Editing a minibinder against a Sphingobacterium lipocalin-like protein

The target was a lipocalin-like domain-containing protein from Sphingobacterium, possibly a single domain of it.

Target sequence: MHFYTVVMSLNLLISDYSNVQDLLKGKWMSQNPHPIKEINFSDGSFVHLKIESDNKVVGYHWKYRVSKVDQATRNIWINLFNKELFDNSMKNNCGSIKVHFLDSDRIEVLFTDEKNYKYEATVLRKENVPIYR

Starting binder sequence: SEREEGERLVRKFWKGKFSDEEYVRLAIILKRLIKEVTNPKYIENIKEILNAVLYYMEENEELKAKAEEIKAL

Structure prediction before any mutation:
Amino acid sequence: MHFYTVVMSLNLLISDYSNVQDLLKGKWMSQNPHPIKEINFSDGSFVHLKIESDNKVVGYHWKYRVSKVDQATRNIWINLFNKELFDNSMKNNCGSIKVHFLDSDRIEVLFTDEKNYKYEATVLRKENVPIYR
Amino acid sequence: SEREEGERLVRKFWKGKFSDEEYVRLAIILKRLIKEVTNPKYIENIKEILNAVLYYMEENEELKAKAEEIKAL
Repeated sequence: MHFYTVVMSLNLLISDYSNVQDLLKGKWMSQNPHPIKEINFSDGSFVHLKIESDNKVVGYHWKYRVSKVDQATRNIWINLFNKELFDNSMKNNCGSIKVHFLDSDRIEVLFTDEKNYKYEATVLRKENVPIYR
Repeated sequence: SEREEGERLVRKFWKGKFSDEEYVRLAIILKRLIKEVTNPKYIENIKEILNAVLYYMEENEELKAKAEEIKAL
């Protein structure tokens, strides 16, 4: 993946944030023993996070928004939200994800839940996703 | 009502433990609500959530065919 190439095009990636979402899009699978097993970022700024607890894996969904990007360090900060079906306001304080790109197919993530519990950092690898174009 | 069921399912969607049957039911409800609701801000919100539900159904081999059926409704 050519993260630096996208960044060099007059900061179009950073000012839009939608280009950063394209880099995040898809399924990322756990590489190590860790409660976080999978993260799946959708086209529509949703995220599905699978977390193991008590020998069971539970999937959680949130709306997400990129709050900060640091190109030099390849770090992306993401805030998580809920929203009601008939209310366009978003409930904040649902947690956050910090994403560090190690290379084109690997990210290191730091998840903080809605109760401010910080999970240890873990590495996930991009899964091959179907092309829907 | 389907509206109240939709609201309950969306809240559960955020809270985890969402079953295959619940994905299908929520997607169907959202498809129907798009035809009923007249407020354009609510329609856009419903469409956004529906797209997310369908996206995650397509990632599940058990639900992929059903997602395609629902898109066609």

All structures and binding changes described here were computed, not measured.

1. With methionine in place of the binder's Glu48, glutamine in place of Ala52 and tyrosine in place of Glu59, predicted affinity fell sharply relative to the starting design. These third-helix positions had supplied salt bridges to target Lys63, Lys83 and Lys27 and contact with target Phe46. The variant could not be positioned reliably, leaving the cause unresolved.

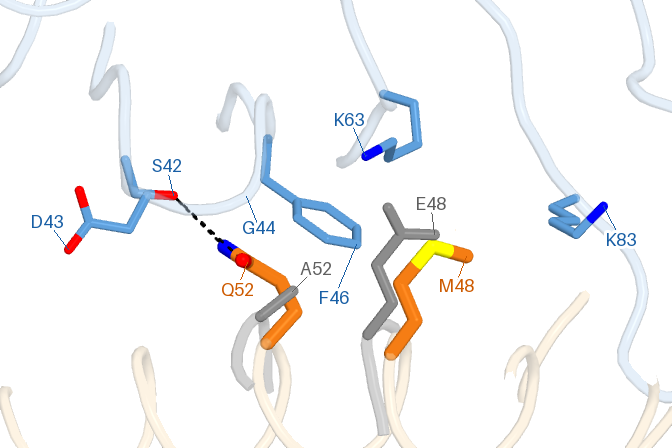
Methionine in place of Glu48 and glutamine in place of Ala52 near target Phe46, Lys63 and Lys83, with old side chains gray, new ones orange and target residues blue. These views use one predicted model apiece and draw its polar contacts as dashes; the description keeps to bonds found in a majority of the models.

2. With valine in place of Leu33, arginine in place of Tyr42 and aspartate in place of Glu48, modelled binding probably deteriorated greatly. Val33 met target Phe86, while Arg42 traded packing against that residue for a backbone hydrogen bond. The shorter Asp48 kept the salt bridge to target Lys63 but not Lys83. The binder's first helix also lost contacts, and no single edit could be blamed.

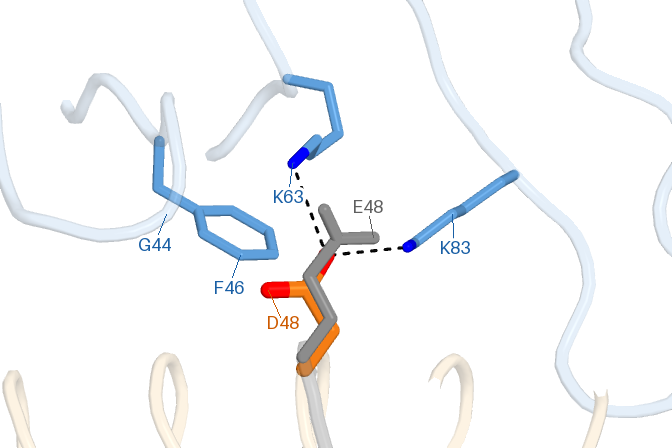
Aspartate in place of Glu48, with target Phe46, Lys63 and Lys83.

3. Scoring placed serine in place of Glu7 level with the working design, still the starting sequence. This first-helix glutamate had rested against target Leu85 and Phe86, which serine hardly reached, so that contact appeared dispensable.

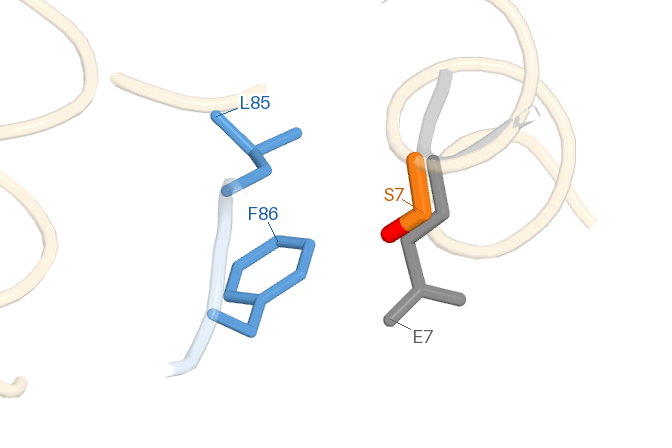
Serine in place of Glu7, with target Leu85 and Phe86.

4. For phenylalanine in place of Lys41, predicted affinity stayed level. Both side chains only grazed target Asn88 from the third helix, suggesting that an aromatic ring there had little surface to cover.

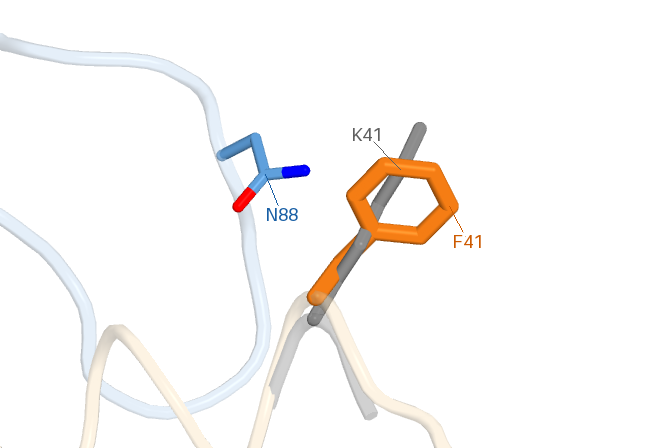
Phenylalanine in place of Lys41, with target Asn88.

5. With aspartate in place of Tyr42 and arginine in place of Lys64, computed binding probably improved, and this variant became the working design. Asp42 lay against target Phe86 as tyrosine had, so that contact needed no ring from the binder. Position 64, in the fourth helix, made no lasting contact before or after. The contacts did not explain the gain or assign it to either edit.

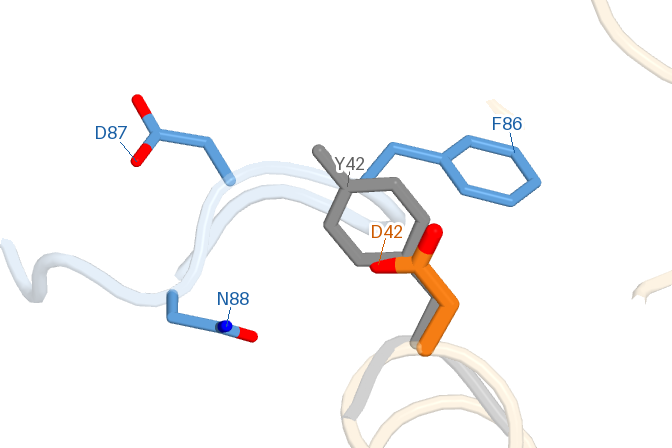
Aspartate in place of Tyr42, with target Phe86, Asp87 and Asn88.

6. Tryptophan in place of Ala52 scored below the working design. Alanine had sat against target Phe46, and tryptophan extended to target His61 and Trp62 as well. However, the binder's Trp14 lost its packing with target Phe46 and Trp62, and its Tyr23 with target His61. The large ring probably competed for space that was already filled.

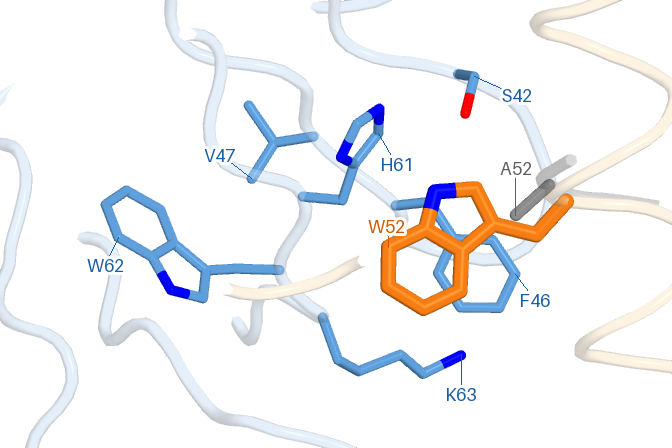
Tryptophan in place of Ala52, with target Phe46, His61 and Trp62.

7. For tyrosine in place of Leu33, predicted affinity fell. From the second helix, leucine had touched target Phe86, and tyrosine added target Leu85. Yet the binder's Val37 and Ile46 lost their respective contacts with those residues, suggesting that the extra bulk disturbed neighbouring packing.

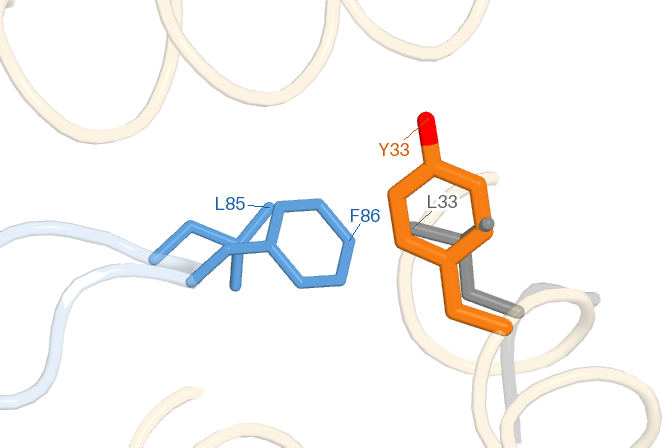
Tyrosine in place of Leu33, with target Leu85 and Phe86.

8. With valine in place of Arg3, near the start of the first helix, modelled binding probably deteriorated. Valine still touched target Phe86, but the binder's Phe13 and Tyr55 lost hydrogen bonds to target His61 and Phe41, while Tyr55 and Tyr56 found new packing. Such distant changes hinted at a shift of the whole binder.

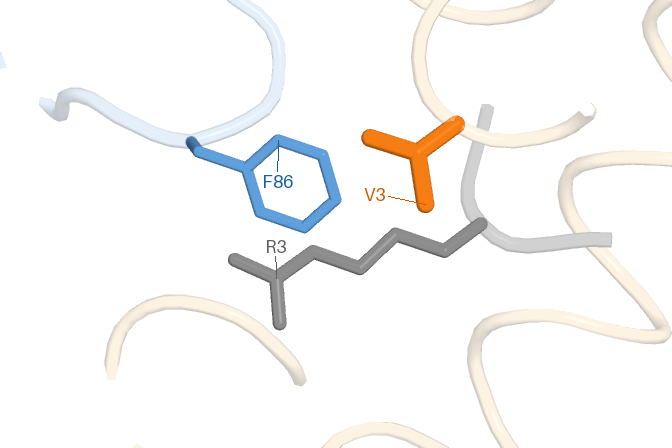
Valine in place of Arg3, with target Phe86.

9. Scoring put the variant with alanine in place of Val10 and phenylalanine in place of Val37 below the working design. Alanine largely gave up the first helix's valine contact with target Leu85. Phe37, in a loop, kept its position's contact with target Phe86, but the binder's Leu33 and Asp42 lost theirs. A cavity, crowding or both could have been responsible.

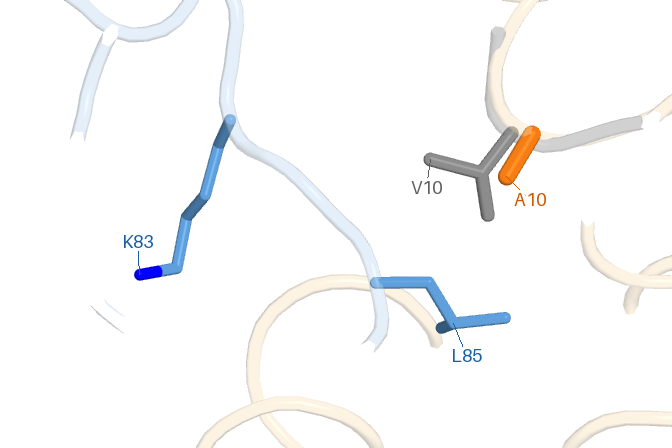
Alanine in place of Val10, with target Lys83 and Leu85.

10. With valine in place of Gly6, isoleucine in place of Leu30 and glutamine in place of Asn45, predicted affinity dropped steeply. Gly6 had skimmed target Leu85 and Leu30 had nestled against it, while Asn45 had hydrogen-bonded to target Lys83 and the backbone of Glu84 and Leu85. All bordered the same target loop and may together have spoiled its fit, but no dependable arrangement emerged to show how.

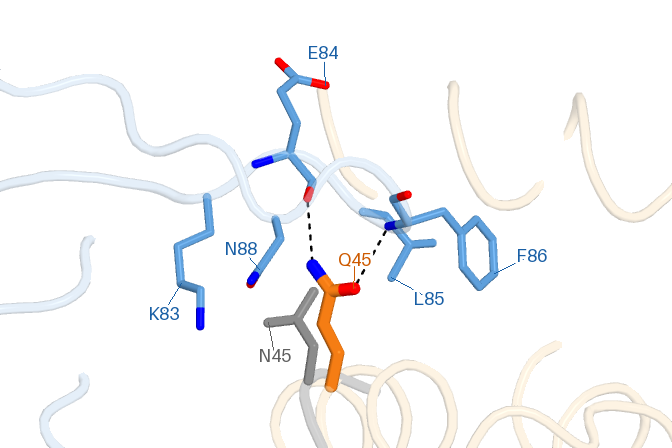
Glutamine in place of Asn45, with target Lys83, Glu84 and Leu85.

11. With glutamine in place of Trp14, computed binding probably improved, and the edit joined the working design. This first-helix residue gave up contact with target Phe46 and Trp62 but still touched target His61, Asn82 and Lys83, keeping its hydrogen bond to the Lys83 backbone. It also gained a backbone-to-backbone hydrogen bond with target His61. The binder's Phe13 now reached target Phe46, and its Glu48 bonded to target Ser45. In this setting, the slimmer side chain may have let the binder settle closer.

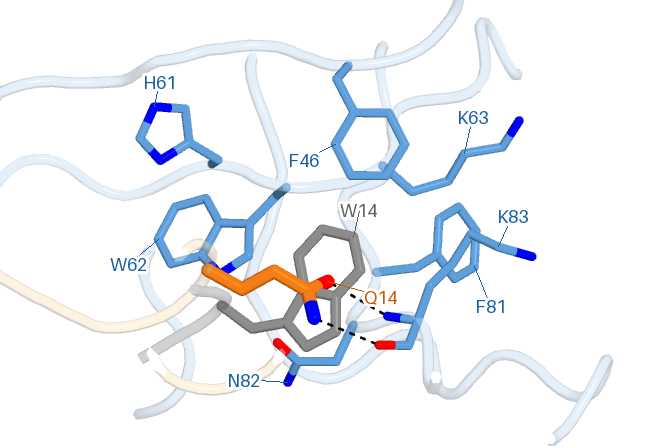
Glutamine in place of Trp14, with target Phe46, His61, Trp62, Asn82 and Lys83.

12. Lysine in place of Glu7 scored level with the working design. It lay against target Leu85 and Phe86 just as glutamate had. Together with the serine variant, this suggested that neither charge nor length mattered much here.

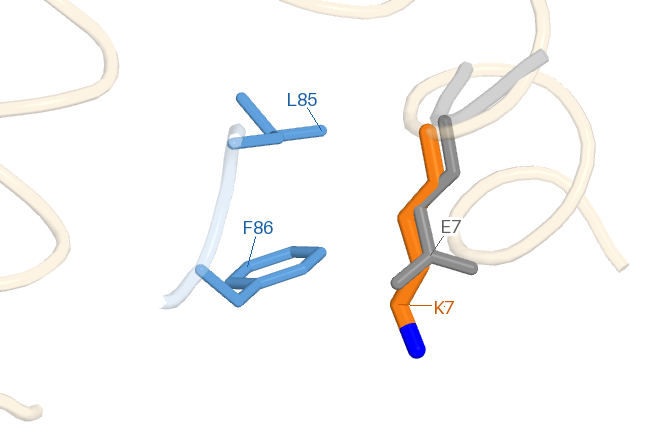
Lysine in place of Glu7, with target Leu85 and Phe86.

13. For valine in place of Tyr55 and leucine in place of Glu59, predicted affinity fell sharply. Tyr55 had hydrogen-bonded to target Asn40 and the Phe41 backbone and covered target Phe41, Ser42 and Asp43. Valine, short and without a hydroxyl, retained only Ser42. Leu59 removed a negative charge near target Glu127 but scarcely reached target Asn40. Losing the tyrosine was the likelier cause, though it was not tested alone.

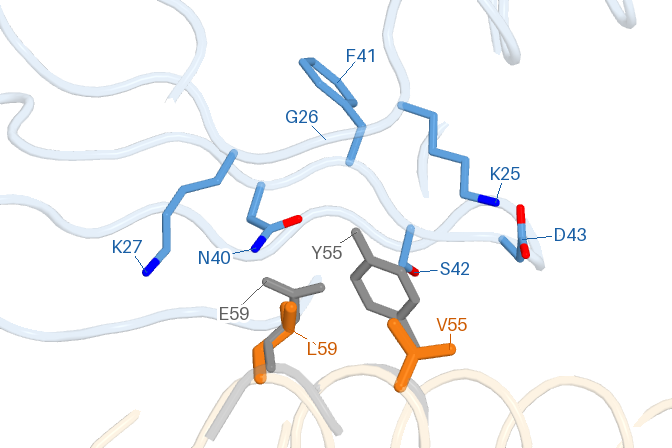
Valine in place of Tyr55 and leucine in place of Glu59, with target Asn40, Phe41, Ser42 and Asp43.

14. With glutamine in place of Glu48, modelled binding probably persisted unchanged. Glutamate had formed salt bridges with target Lys63 and Lys83, bonded to target Ser45 and touched target Phe46, whereas glutamine only brushed target Gly44 and Lys63. The salt bridges apparently added little, perhaps because pairing charges barely repays the cost of shedding their water.

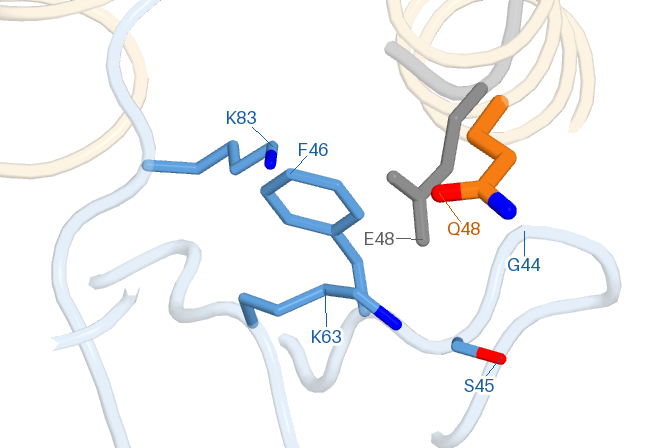
Glutamine in place of Glu48, with target Ser45, Phe46, Lys63 and Lys83.

15. Scoring placed the variant with lysine in place of Glu7, serine in place of Glu58 and asparagine in place of Glu59 above the working design, and all three edits were carried forward. Lys7, neutral when tried alone, kept the contacts with target Leu85 and Phe86. Position 58 stayed clear of the target. Asn59 lightly touched target Asn40 and no longer put a negative charge near target Glu127. Reduced repulsion was a plausible but unisolated explanation.

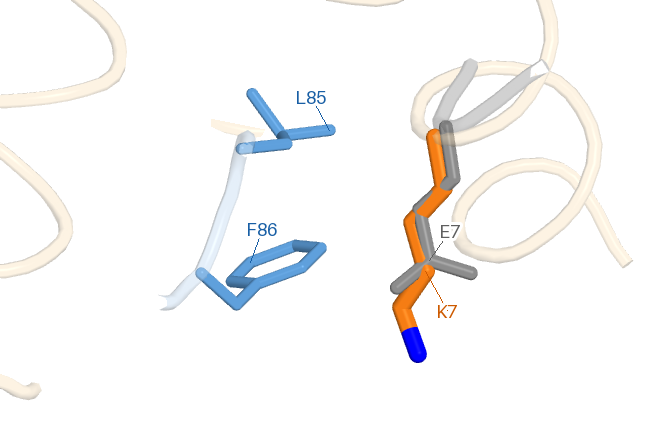
Lysine in place of Glu7, with target Leu85 and Phe86.

16. With tryptophan in place of Gln14, aspartate in place of Lys41 and glutamate in place of Asn59, predicted affinity fell far below that of the working design. Trp14 regained target Phe46 and Trp62 but lost the backbone bond to target His61, and the binder's Glu48 and Asn51 lost their bonds to target Ser45 and Asp43. Asp41 remained marginal beside target Asn88. Glu59 formed a salt bridge with target Arg133, which did not rescue the combination.

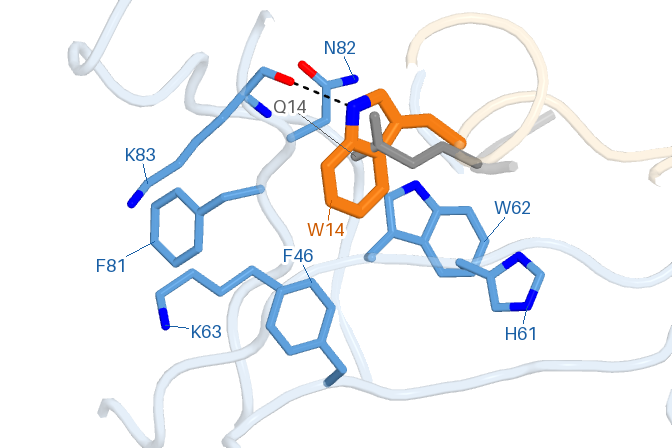
Tryptophan in place of Gln14, with target Phe46, His61, Trp62 and Lys83.

17. With lysine in place of Arg11, tryptophan in place of Gln14 and tyrosine in place of Asn45, computed binding probably held steady. Lys11 still touched target Glu84 but lost the salt bridge, and Trp14 again exchanged the backbone bond to target His61 for wider packing. Tyr45 gave up bonds to the target's Glu84 and Leu85 backbone, instead bonding to the Lys83 backbone and lying against Lys83 and Leu85. Added packing may have offset the losses, so the cost of Trp14 seemed to depend on context.

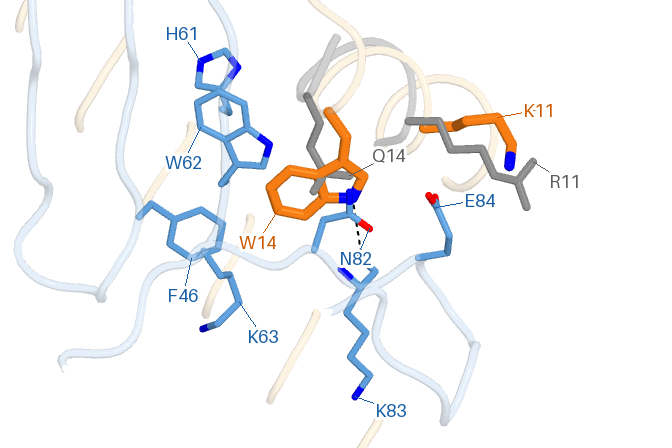
Tryptophan in place of Gln14 and lysine in place of Arg11, with target His61, Lys83 and Glu84.

18. Arginine in place of Phe13, histidine in place of Gly16 and glutamine in place of Asn51 together scored far below the working design. Arg13 still bonded to target His61 but lacked the ring's contact with target Phe46. His16 lost the backbone bond to target Gly59, possibly because this binder loop needed glycine's flexibility. The longer Gln51 lost the bond to target Asp43. Any of these could have contributed.

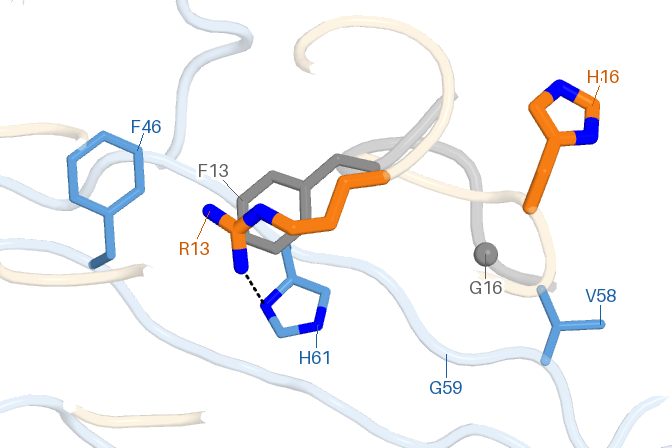
Arginine in place of Phe13 and histidine in place of Gly16, with target Phe46, Gly59 and His61.

19. For aspartate in place of Glu48 and isoleucine in place of Ala52, predicted affinity dropped steeply. Asp48 lost the links to target Ser45, Lys63 and Lys83, although glutamine had lost them without evident cost. Ile52 still touched target Phe46, but the binder's Phe13 no longer did, and its Asn51 and Tyr55 lost hydrogen bonds. Crowding at position 52 was plausible, as with tryptophan, though aspartate may have contributed.

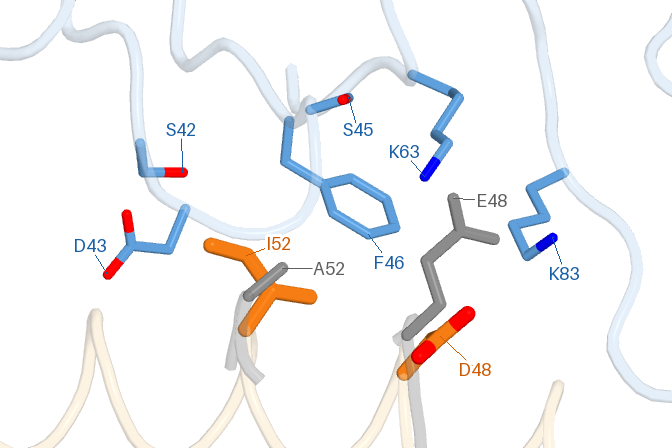
Aspartate in place of Glu48 and isoleucine in place of Ala52, with target Ser45, Phe46, Lys63 and Lys83.

The best design overall was variant 15, carrying Lys7, Gln14, Asp42, Ser58, Asn59 and Arg64. Its interface was modelled with confidence, and its predicted binding was far better than that of the starting design.

Final binder sequence: SEREEGKRLVRKFQKGKFSDEEYVRLAIILKRLIKEVTNPKDIENIKEILNAVLYYMSNNEELRAKAEEIKAL

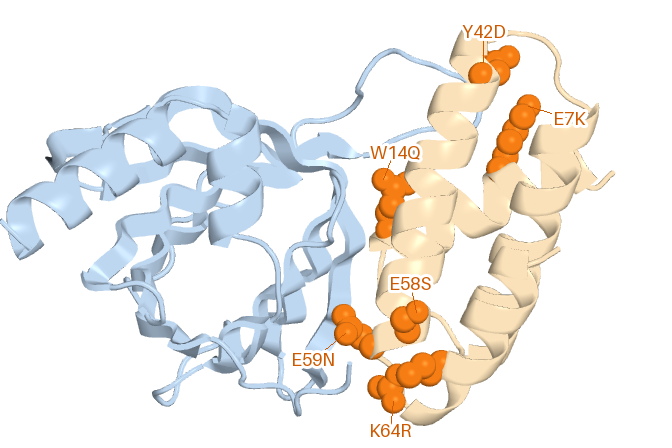
The final complex, with the target pale blue, the binder pale orange and side chains that differ from the start shown as orange spheres.

The predictions favored a snug fit over added bulk. Around target Leu85 and Phe86, that meant keeping the binder's Arg3 and Leu33, and probably Val10 and Leu30, with Asn45 bonding to the target loop's backbone. Around target Phe46 and His61, they favored a small side chain at binder position 52 and a slim, polar glutamine at 14, alongside aromatic Phe13 and flexible Gly16. The binder's Asn51, Tyr55 and Tyr56 supplied hydrogen bonds to the target stretch from Asn40 to His48, although none was tested alone. Aspartate at binder position 42 and neutral, polar residues at 58 and 59 were favored as parts of combinations.

Binder positions 7 and 41 tolerated the single edits tried, and position 48 accepted glutamine, though both variants with aspartate there fared badly. Above all, the predictions argued against enlarging Ala52 or Leu33, where new contacts came at the expense of neighbouring ones.